# A nanobody against an archaeal transcription elongation factor

The target was a transcription elongation factor from Candidatus Verstraetearchaeota.

Target sequence: MGGRKRRKIIKKPPKRLPTVFACPNCGNKSISIDVKKEEGRALVRCGVCGIKAEVQISPIEDAVDAYGKFIDDYYHERKLIVAQAGS

Starting nanobody, numbered sequentially along the chain: QVQLQESGGGLVQAGGSLRLSCAASGSTDFIFAEGWYRQAPGKEREFVAGILGYINTFYADSVKGRFTISRDNDTVYLQMNSLKPEDTAVYYCAASTPTSGYYGSYKYYWGQGTQVTVSS

Computed backbone of the complex, before any changes:
């Protein structure tokens, strides 16, 4: 008779760690990305150093695409600031 | 969408100190970089200091060692020490918001300015 309690092994997959992105401003793995597909944008923020930005995304794009655009924006702006400081 | 308001300007004797504040309001989720510029009468507006997030700071050579930019949430500060008469100017807070996906287009926001006068 199979009356003993059978443990149903429903291992939740290990909690998927959020995809963690390196922050180009401080170097910590602390970039979070809030993808707002209905609005065609993503909000990017570093939880450590406070840098933040908005990037535009298409319906087929995700957090990785938003991260790449953020990186391009960051280095472009950093170049502008460095040029101004050298004057 | 972003409004910047400076405060803390005034009259101070040479060698003195002032602390400027810049409060940002509106759609501040977009603010990428913030900074201070100044314009003396008859001169072009010049860069003073900039900050990316809370930690990466940039200064014009004329103010290095005397001025410190910092940020606390949506308020940016400029601590000005060892002030000189040549620091006399209207000081403007600025913020940039990237409009990425459009090849690095940026929108810049400016405050109305606060007067700093350093007497000898």
């Amino acid at each position: 008779m199979g009356g003993r309690k059978r443990r149903k092994i429903i291992k939740k997959p290990p909690k998927r760690l959020p995809t963690v992105f390196a922050c180009p401003n401080c170097g910590n793995k602390s970039i979070s990305i809030d993808v707002k597909k209905e609005e065609g944008r993503a909000l990017v923020r570093c939880g450590v150093c406070g840098i933040k930005a908005e990037v535009q995304i298409s319906p087929i794009e995700d957090a990785v695409d938003a991260y790449g655009k953020f990186i391009d924006d960051y280095y472009h702006e950093r170049k502008l600031i460095v040029a101004q400081a050298g004057s | 969408q972003v409004q910047l308001q400076e405060s803390g300007g005034g009259l101070v004797q040479a060698g003195g100190s002032l602390r400027l504040s810049c409060a940002a309001s509106g759609s501040t989720d977009f603010i990428f970089a913030e900074g201070w510029y100044r314009q003396a009468p008859g001169k072009e507006r010049e860069f003073v200091a900039g900050i990316l997030g809370y930690i990466n700071t940039f200064y014009a050579d004329s103010v290095k060692g005397r001025f410190t930019i910092s940020r606390d949430n949506d308020t940016v500060y400029l601590q000005m020490n060892s002030l000189k008469p040549e620091d006399t100017a209207v000081y403007y807070c600025a913020a940039s918001t990237p409009t990425s996906g459009y090849y690095g287009s940026y929108k810049y926001y400016w405050g109305q300015g606060t007067q700093v006068t350093v007497s000898s």

All structures and binding outcomes here were computed, and none was measured.

## The CDR3 edge and the CDR2 loop

The first design carried S100K, replacing a CDR3 serine that hydrogen-bonded to target D73. Predicted binding dropped sharply, and no reliable bound structure emerged. Lysine might seem a natural partner for aspartate, but its length may have been hard to accommodate. The starting nanobody remained the parent sequence, the best so far and the base for further mutations.

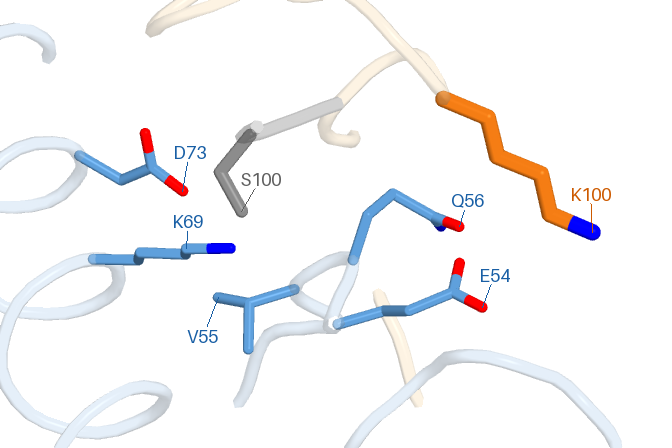
S100K near target E54, Q56, K69 and D73, with the old side chain gray, the new one orange and target residues blue. Here and below, any dashes link polar atoms that lie close in one sampled model; the description keeps to bonds found in a majority of the models.

Next came L52Y, G53V and S96N. Binder L52 packed against target Y74, R78 and I81, G53 grazed target N25 and C49 to I51, and S96 hydrogen-bonded to target E77. With these in place, the binder appeared to fall far short of the parent sequence, and the model could not place it confidently. Extra bulk in CDR2 was a plausible cause, though no mutation was tested alone.

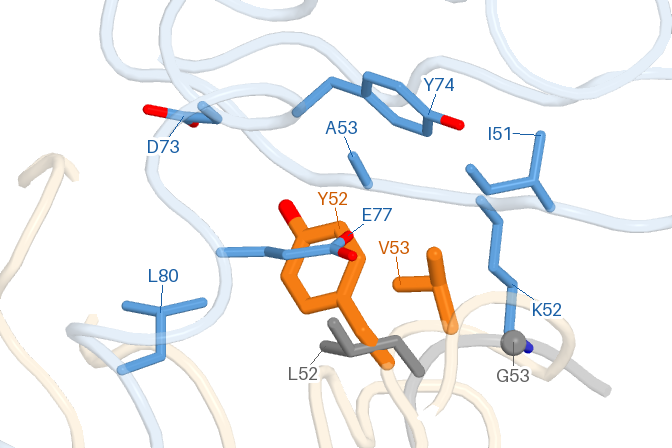
L52Y and G53V beside target I51, Y74 and E77.

G53I, Y54T and S100I altered the same glycine and CDR3 serine, plus a tyrosine that lay against target C49 and G50 and made a backbone hydrogen bond with C49. With these introduced, predicted affinity fell steeply, leaving the binding mode uncertain. Glycine permits tight turns and close approaches that branched isoleucine may have prevented.

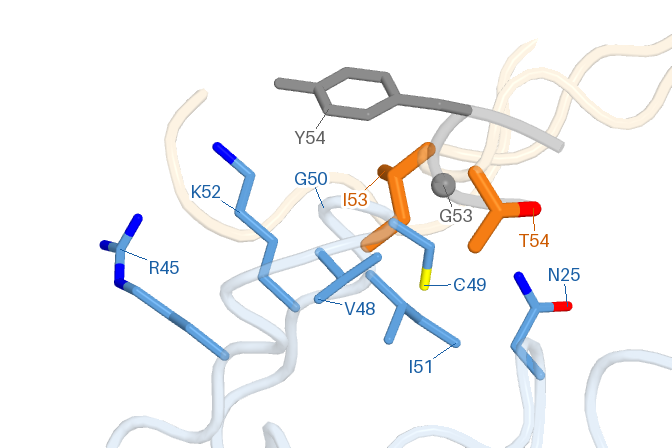
Y54T and G53I near target N25, C49 and G50.

N56T changed an asparagine that hydrogen-bonded to both the backbone and side chain of target N25. Weaker binding was computed. Threonine kept the side-chain bond but lost the backbone one, and binder F32 lost contact with target D73. The shorter threonine probably could not replace asparagine's amide, which both donates and accepts hydrogen bonds.

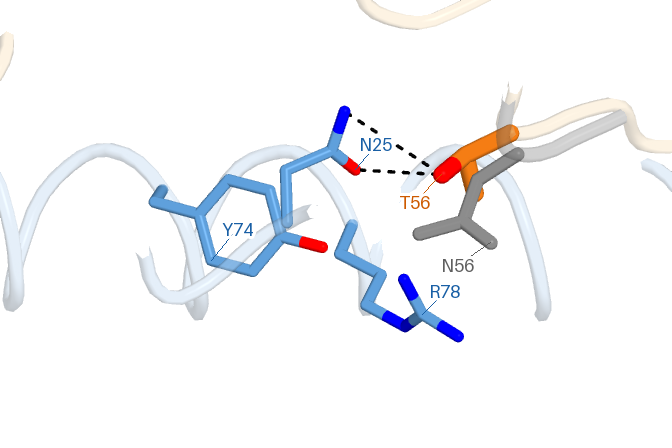
N56T with target N25, Y74 and R78.

## The hydrophobic center and its neighbors

The next design combined F32L with L52F, G53I and N56H, at CDR2 positions already described. Binder F32, in CDR1, sat among target I51, A53, F70, D73, Y74 and E77. Binding dropped heavily, per the model, which found no convincing complex. CDR2 may have been crowded, but the result said little about F32L itself.

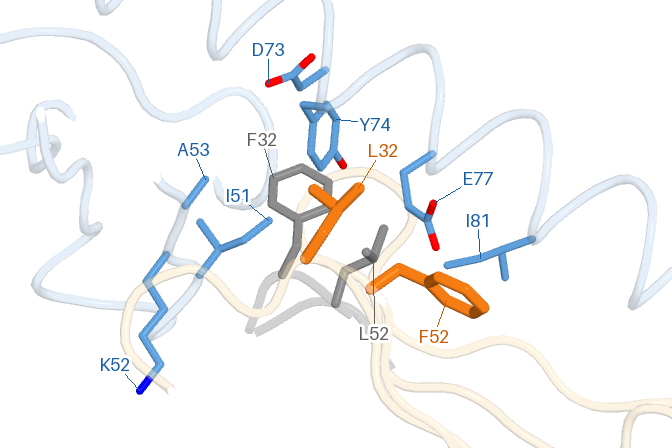
F32L and L52F among target I51, A53, Y74 and I81.

A33Y, G53Q and Y106H followed. Besides the CDR2 glycine, these replaced an alanine resting on target E77 and a tyrosine that touched target H76 and E77 and hydrogen-bonded to the D73 backbone. This binder appeared to underperform the parent sequence badly, with no dependable placement. Two very small residues had grown, possibly obstructing a close fit.

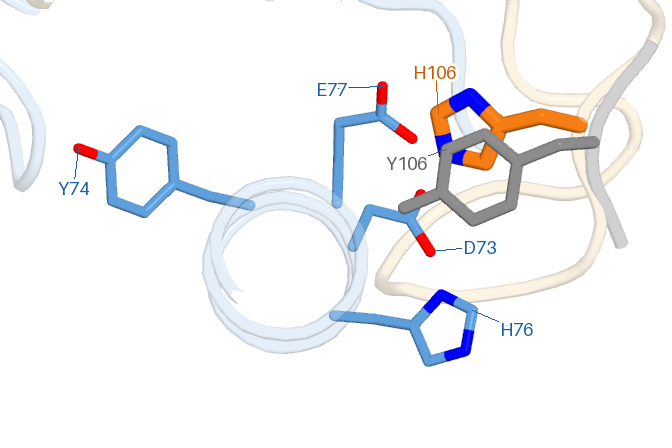
Y106H beside target D73, H76 and E77.

Another design joined I31L, F32L and S96G. Binder I31 only brushed target K52, F32 occupied the central patch around target I51, and S96 bonded to target E77. With these introduced, predicted affinity rose. L32 kept most of the phenylalanine's partners, gave up F70 and gained a backbone hydrogen bond with target K52, while binder L52 reached target I51. L31 still barely met the target, and G96 made no steady contact. The smaller leucine may have let the backbones approach, though its contribution was not isolated. This became the parent sequence.

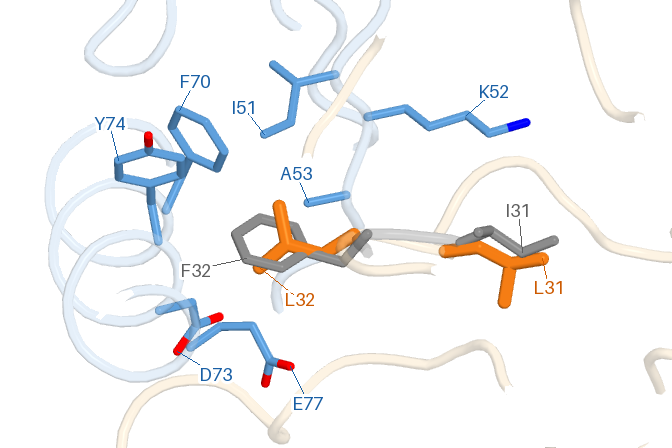
F32L and I31L near target I51, K52, A53 and F70.

F30Y, L52P and N56G came next. Binder F30 lay on target A53 and E54, L52 added a backbone bond to target N25 to its packing, and N56 also held N25. Much weaker binding was computed, without a trustworthy structure. Proline lacks a backbone NH and glycine a side chain, so both links to N25 may have suffered.

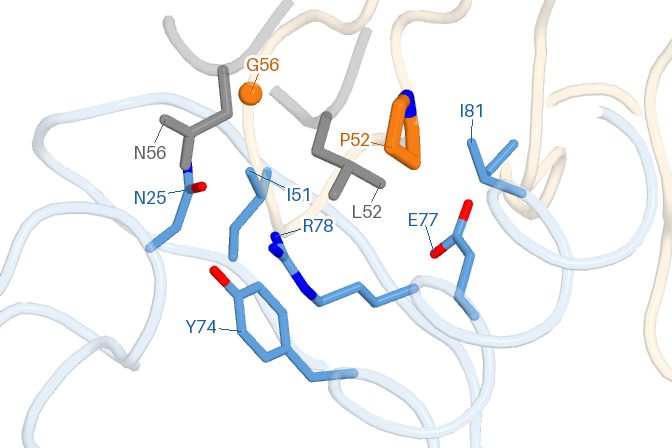
L52P and N56G with target N25, Y74, R78 and I81.

F30W, L52M and N56R revisited those positions, together with Y108I, which replaced a hydrogen-bond partner of target E77. Binding dropped far, per the model, and the complex was poorly defined. Isoleucine could not supply that bond, and arginine at 56 may have been repelled by target R78. The parent sequence stood.

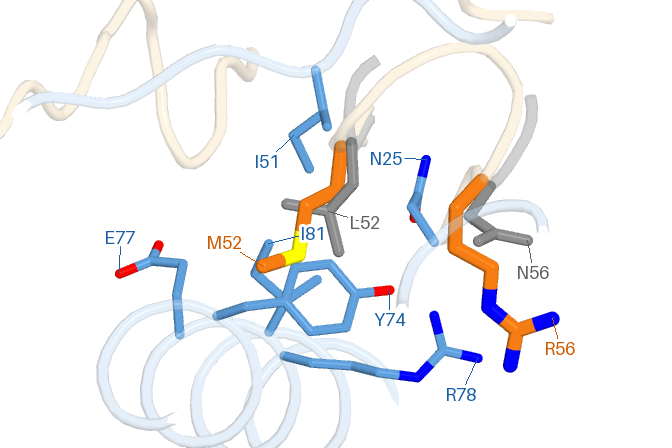
L52M and N56R near target N25, Y74 and R78.

## The loops facing the target's strands

Y54R alone replaced the tyrosine lying against target C49 and G50. With it in place, the binder appeared to outbind the parent sequence. R54 touched G50 but lost the backbone bond to C49. The backbone bond to target N25 passed from binder L52 to G53, I55 gained contact with N25, and L52 traded target I51 for E77. Binder T28 lost its bond to target K52. These mixed changes did not clearly explain the gain, but the ring was evidently dispensable. Y54R was carried forward.

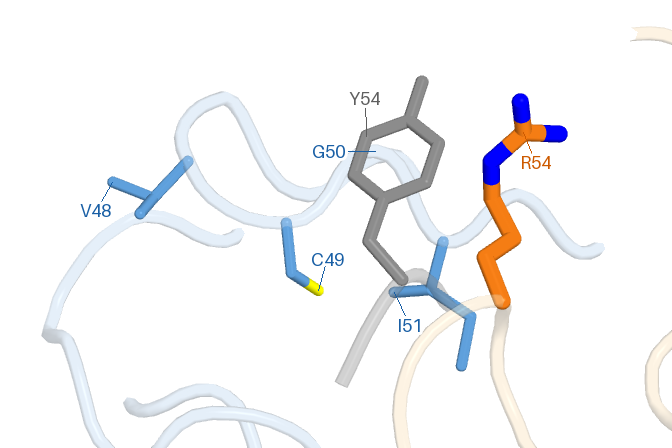
Y54R beside target V48, C49, G50 and I51.

F30S removed a ring that now covered target L43, K52, A53 and E54. With serine introduced, predicted affinity fell greatly, and no reliable binding mode was found. This particular parent sequence seemed to depend on that packing.

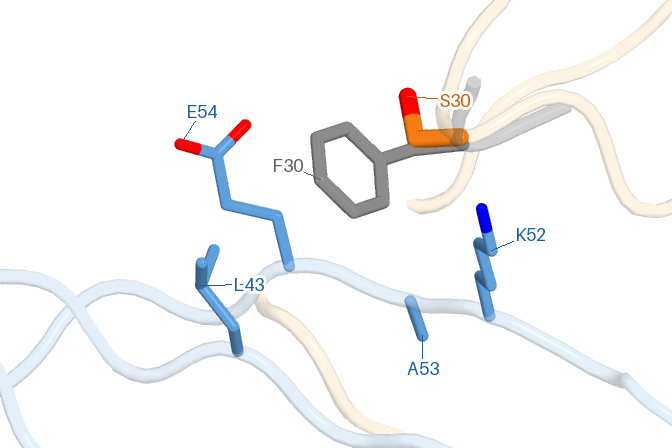
F30S facing target L43, K52, A53 and E54.

The following design carried D29L, F30V, G101A and Y106D. Alongside the F30 ring, binder D29 grazed target K52, G101 grazed target Q56, and Y106 rested on target H76. Far weaker binding was computed, and the nanobody shifted position. L29 and D106 made no steady contact, while V30 and A101 touched only lightly. Binder R54 left target G50, and N56 lost a bond to target Y74. Reduced packing and a new negative charge near the acidic helix may both have contributed.

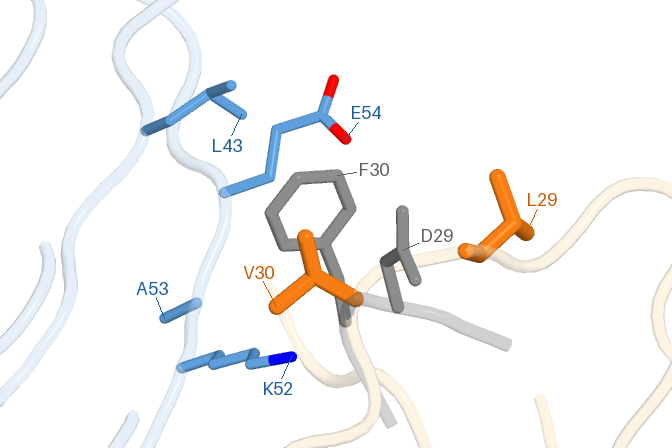
F30V and D29L near target L43, K52 and E54.

F30S then appeared with R54N, G96S and Y106S. In the parent sequence, F30 covered the target's strands, R54 touched target G50, G96 had no steady partner, and Y106 lay on target H76. Binding rose, per the model. S30 touched target E54, N54 restored the backbone bond with target C49, and S96 and S106 both hydrogen-bonded to target E77. Binder T28 regained its bond to target K52, and D29 formed a salt bridge with that lysine. Binder L32 exchanged target Y74 for D73, while A33 and L52 lost packing on E77.

Since F30S alone had been so costly, the accompanying mutations probably compensated through these polar contacts, although none could be credited individually. This design became the parent sequence.

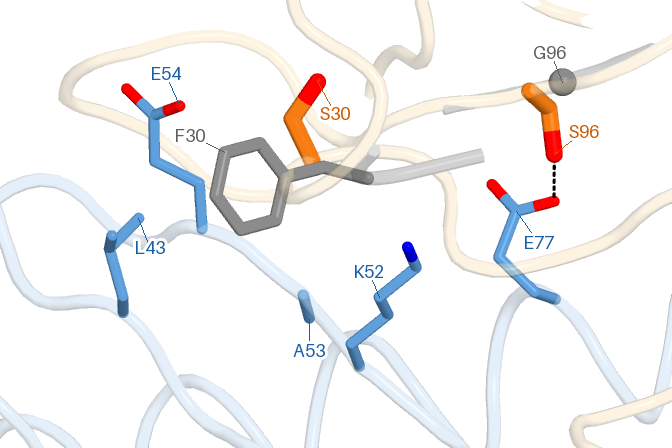
F30S and G96S with target K52, E54 and E77.

S30V replaced the serine touching target E54. With valine in place, the binder appeared to roughly match the parent sequence. V30 kept that contact, binder L32 swapped target D73 for Y74, and A33 regained target E77. The hydroxyl seemed unnecessary here, but without a clear gain S30 was retained.

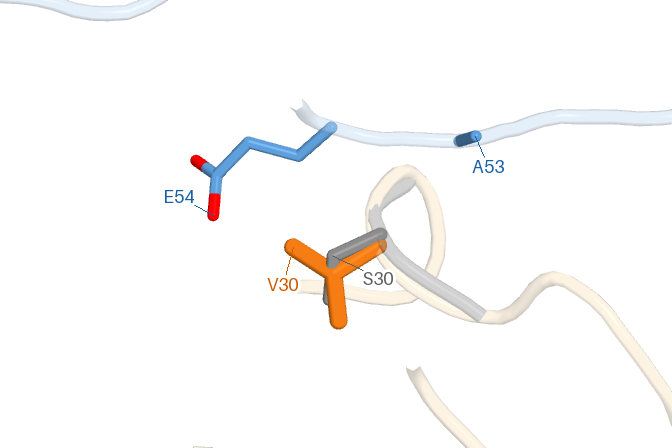
S30V beside target A53 and E54.

## Along the target's helix

P98N changed a CDR3 proline packed against target D73. With it introduced, predicted affinity held about steady. N98 only skimmed target E54 and D73, while binder A33 gained contact with target E77. The proline's packing was probably minor or offset, and the parent sequence was kept.

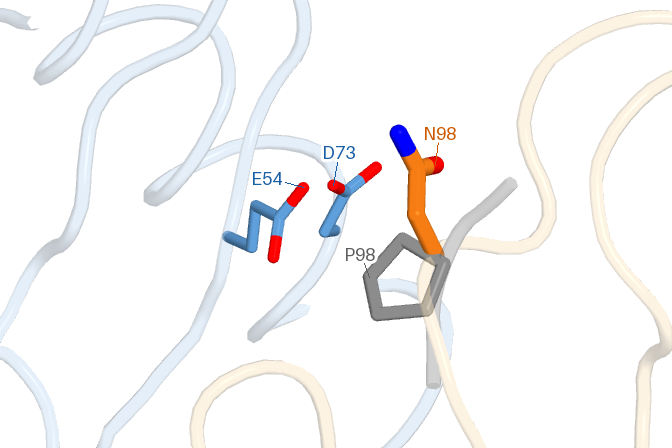
P98N near target E54 and D73.

T28I, N56I, F58N and Y103L were made together. Binder T28 had a backbone bond to target K52, N56 held target N25, F58 covered target R78, I81 and V82, and Y103 rested on target H76. Greatly weakened binding was computed. I28 and L103 had no steady partners, I56 packed on R78 in place of bonding to N25, and N58 kept only I81, adding a bond to its backbone. Binder S30 left target E54, and L52 and N54 lost their backbone bonds. Loss of both aromatic packing and the CDR2 hydrogen bonds likely explained the decline.

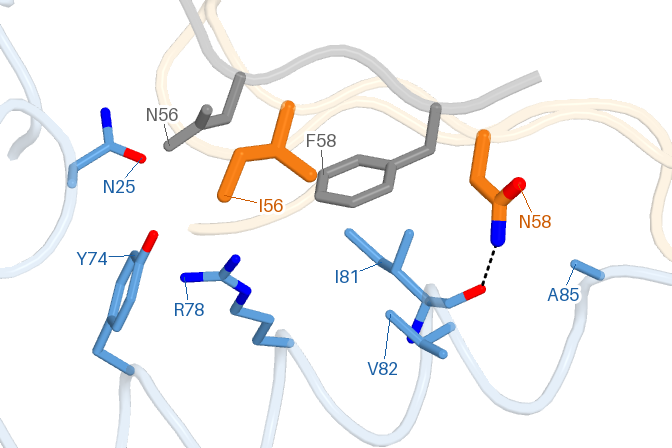
F58N and N56I with target N25, R78, I81 and V82.

L32V, A33W, S100T and Y103R formed another design. Binder L32 packed on target I51, D73 and E77, A33 grazed target E77 and I81, S100 now lay on target Q56, and Y103 touched target H76. Binding dropped sharply, per the model, with no credible complex. Tryptophan may have been too large at 33, or valine too short at 32.

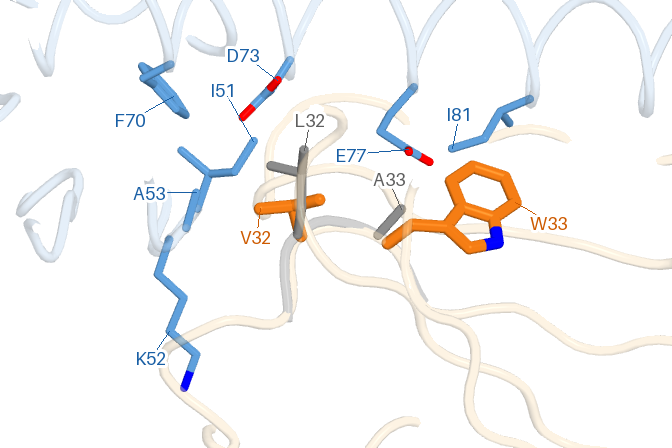
L32V and A33W among target I51, D73, E77 and I81.

## What the target wants from a binder

The best design overall carried F30S, I31L, F32L, Y54N and Y106S relative to the start. It was predicted to bind far better, with a confidently modelled interface.

Its sequence: QVQLQESGGGLVQAGGSLRLSCAASGSTDSLLAEGWYRQAPGKEREFVAGILGNINTFYADSVKGRFTISRDNDTVYLQMNSLKPEDTAVYYCAASTPTSGYYGSSKYYWGQGTQVTVSS

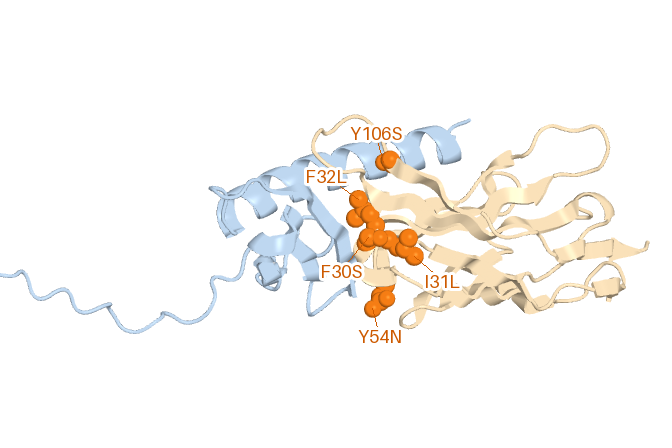
The whole complex, with the target pale blue, the binder pale orange and side chains that differ from the start shown as orange spheres.

The predictions favor hydrophobic coverage of target I51 and the neighboring helix: leucines at binder 32 and 52, phenylalanine at 58 against R78, I81 and V82, and framework Y37 and F47 near Q84. Around this they favor well-placed polar groups. Binder N56 bonded to target N25, N54 paired with the C49 backbone, S96 and S106 bonded to E77, and binder D29 and D74 countered the charge of target K52. Position 30 depended on context, accepting serine or valine only after changes at 54, 96 and 106, and position 98 accepted proline or asparagine.

The predictions argue against lysine at binder 100 and threonine at 56, each tested alone. Every design that enlarged A33 or G53, or replaced L52, also had much weaker predicted binding, though always alongside other mutations, so preserving those residues is a reasonable precaution.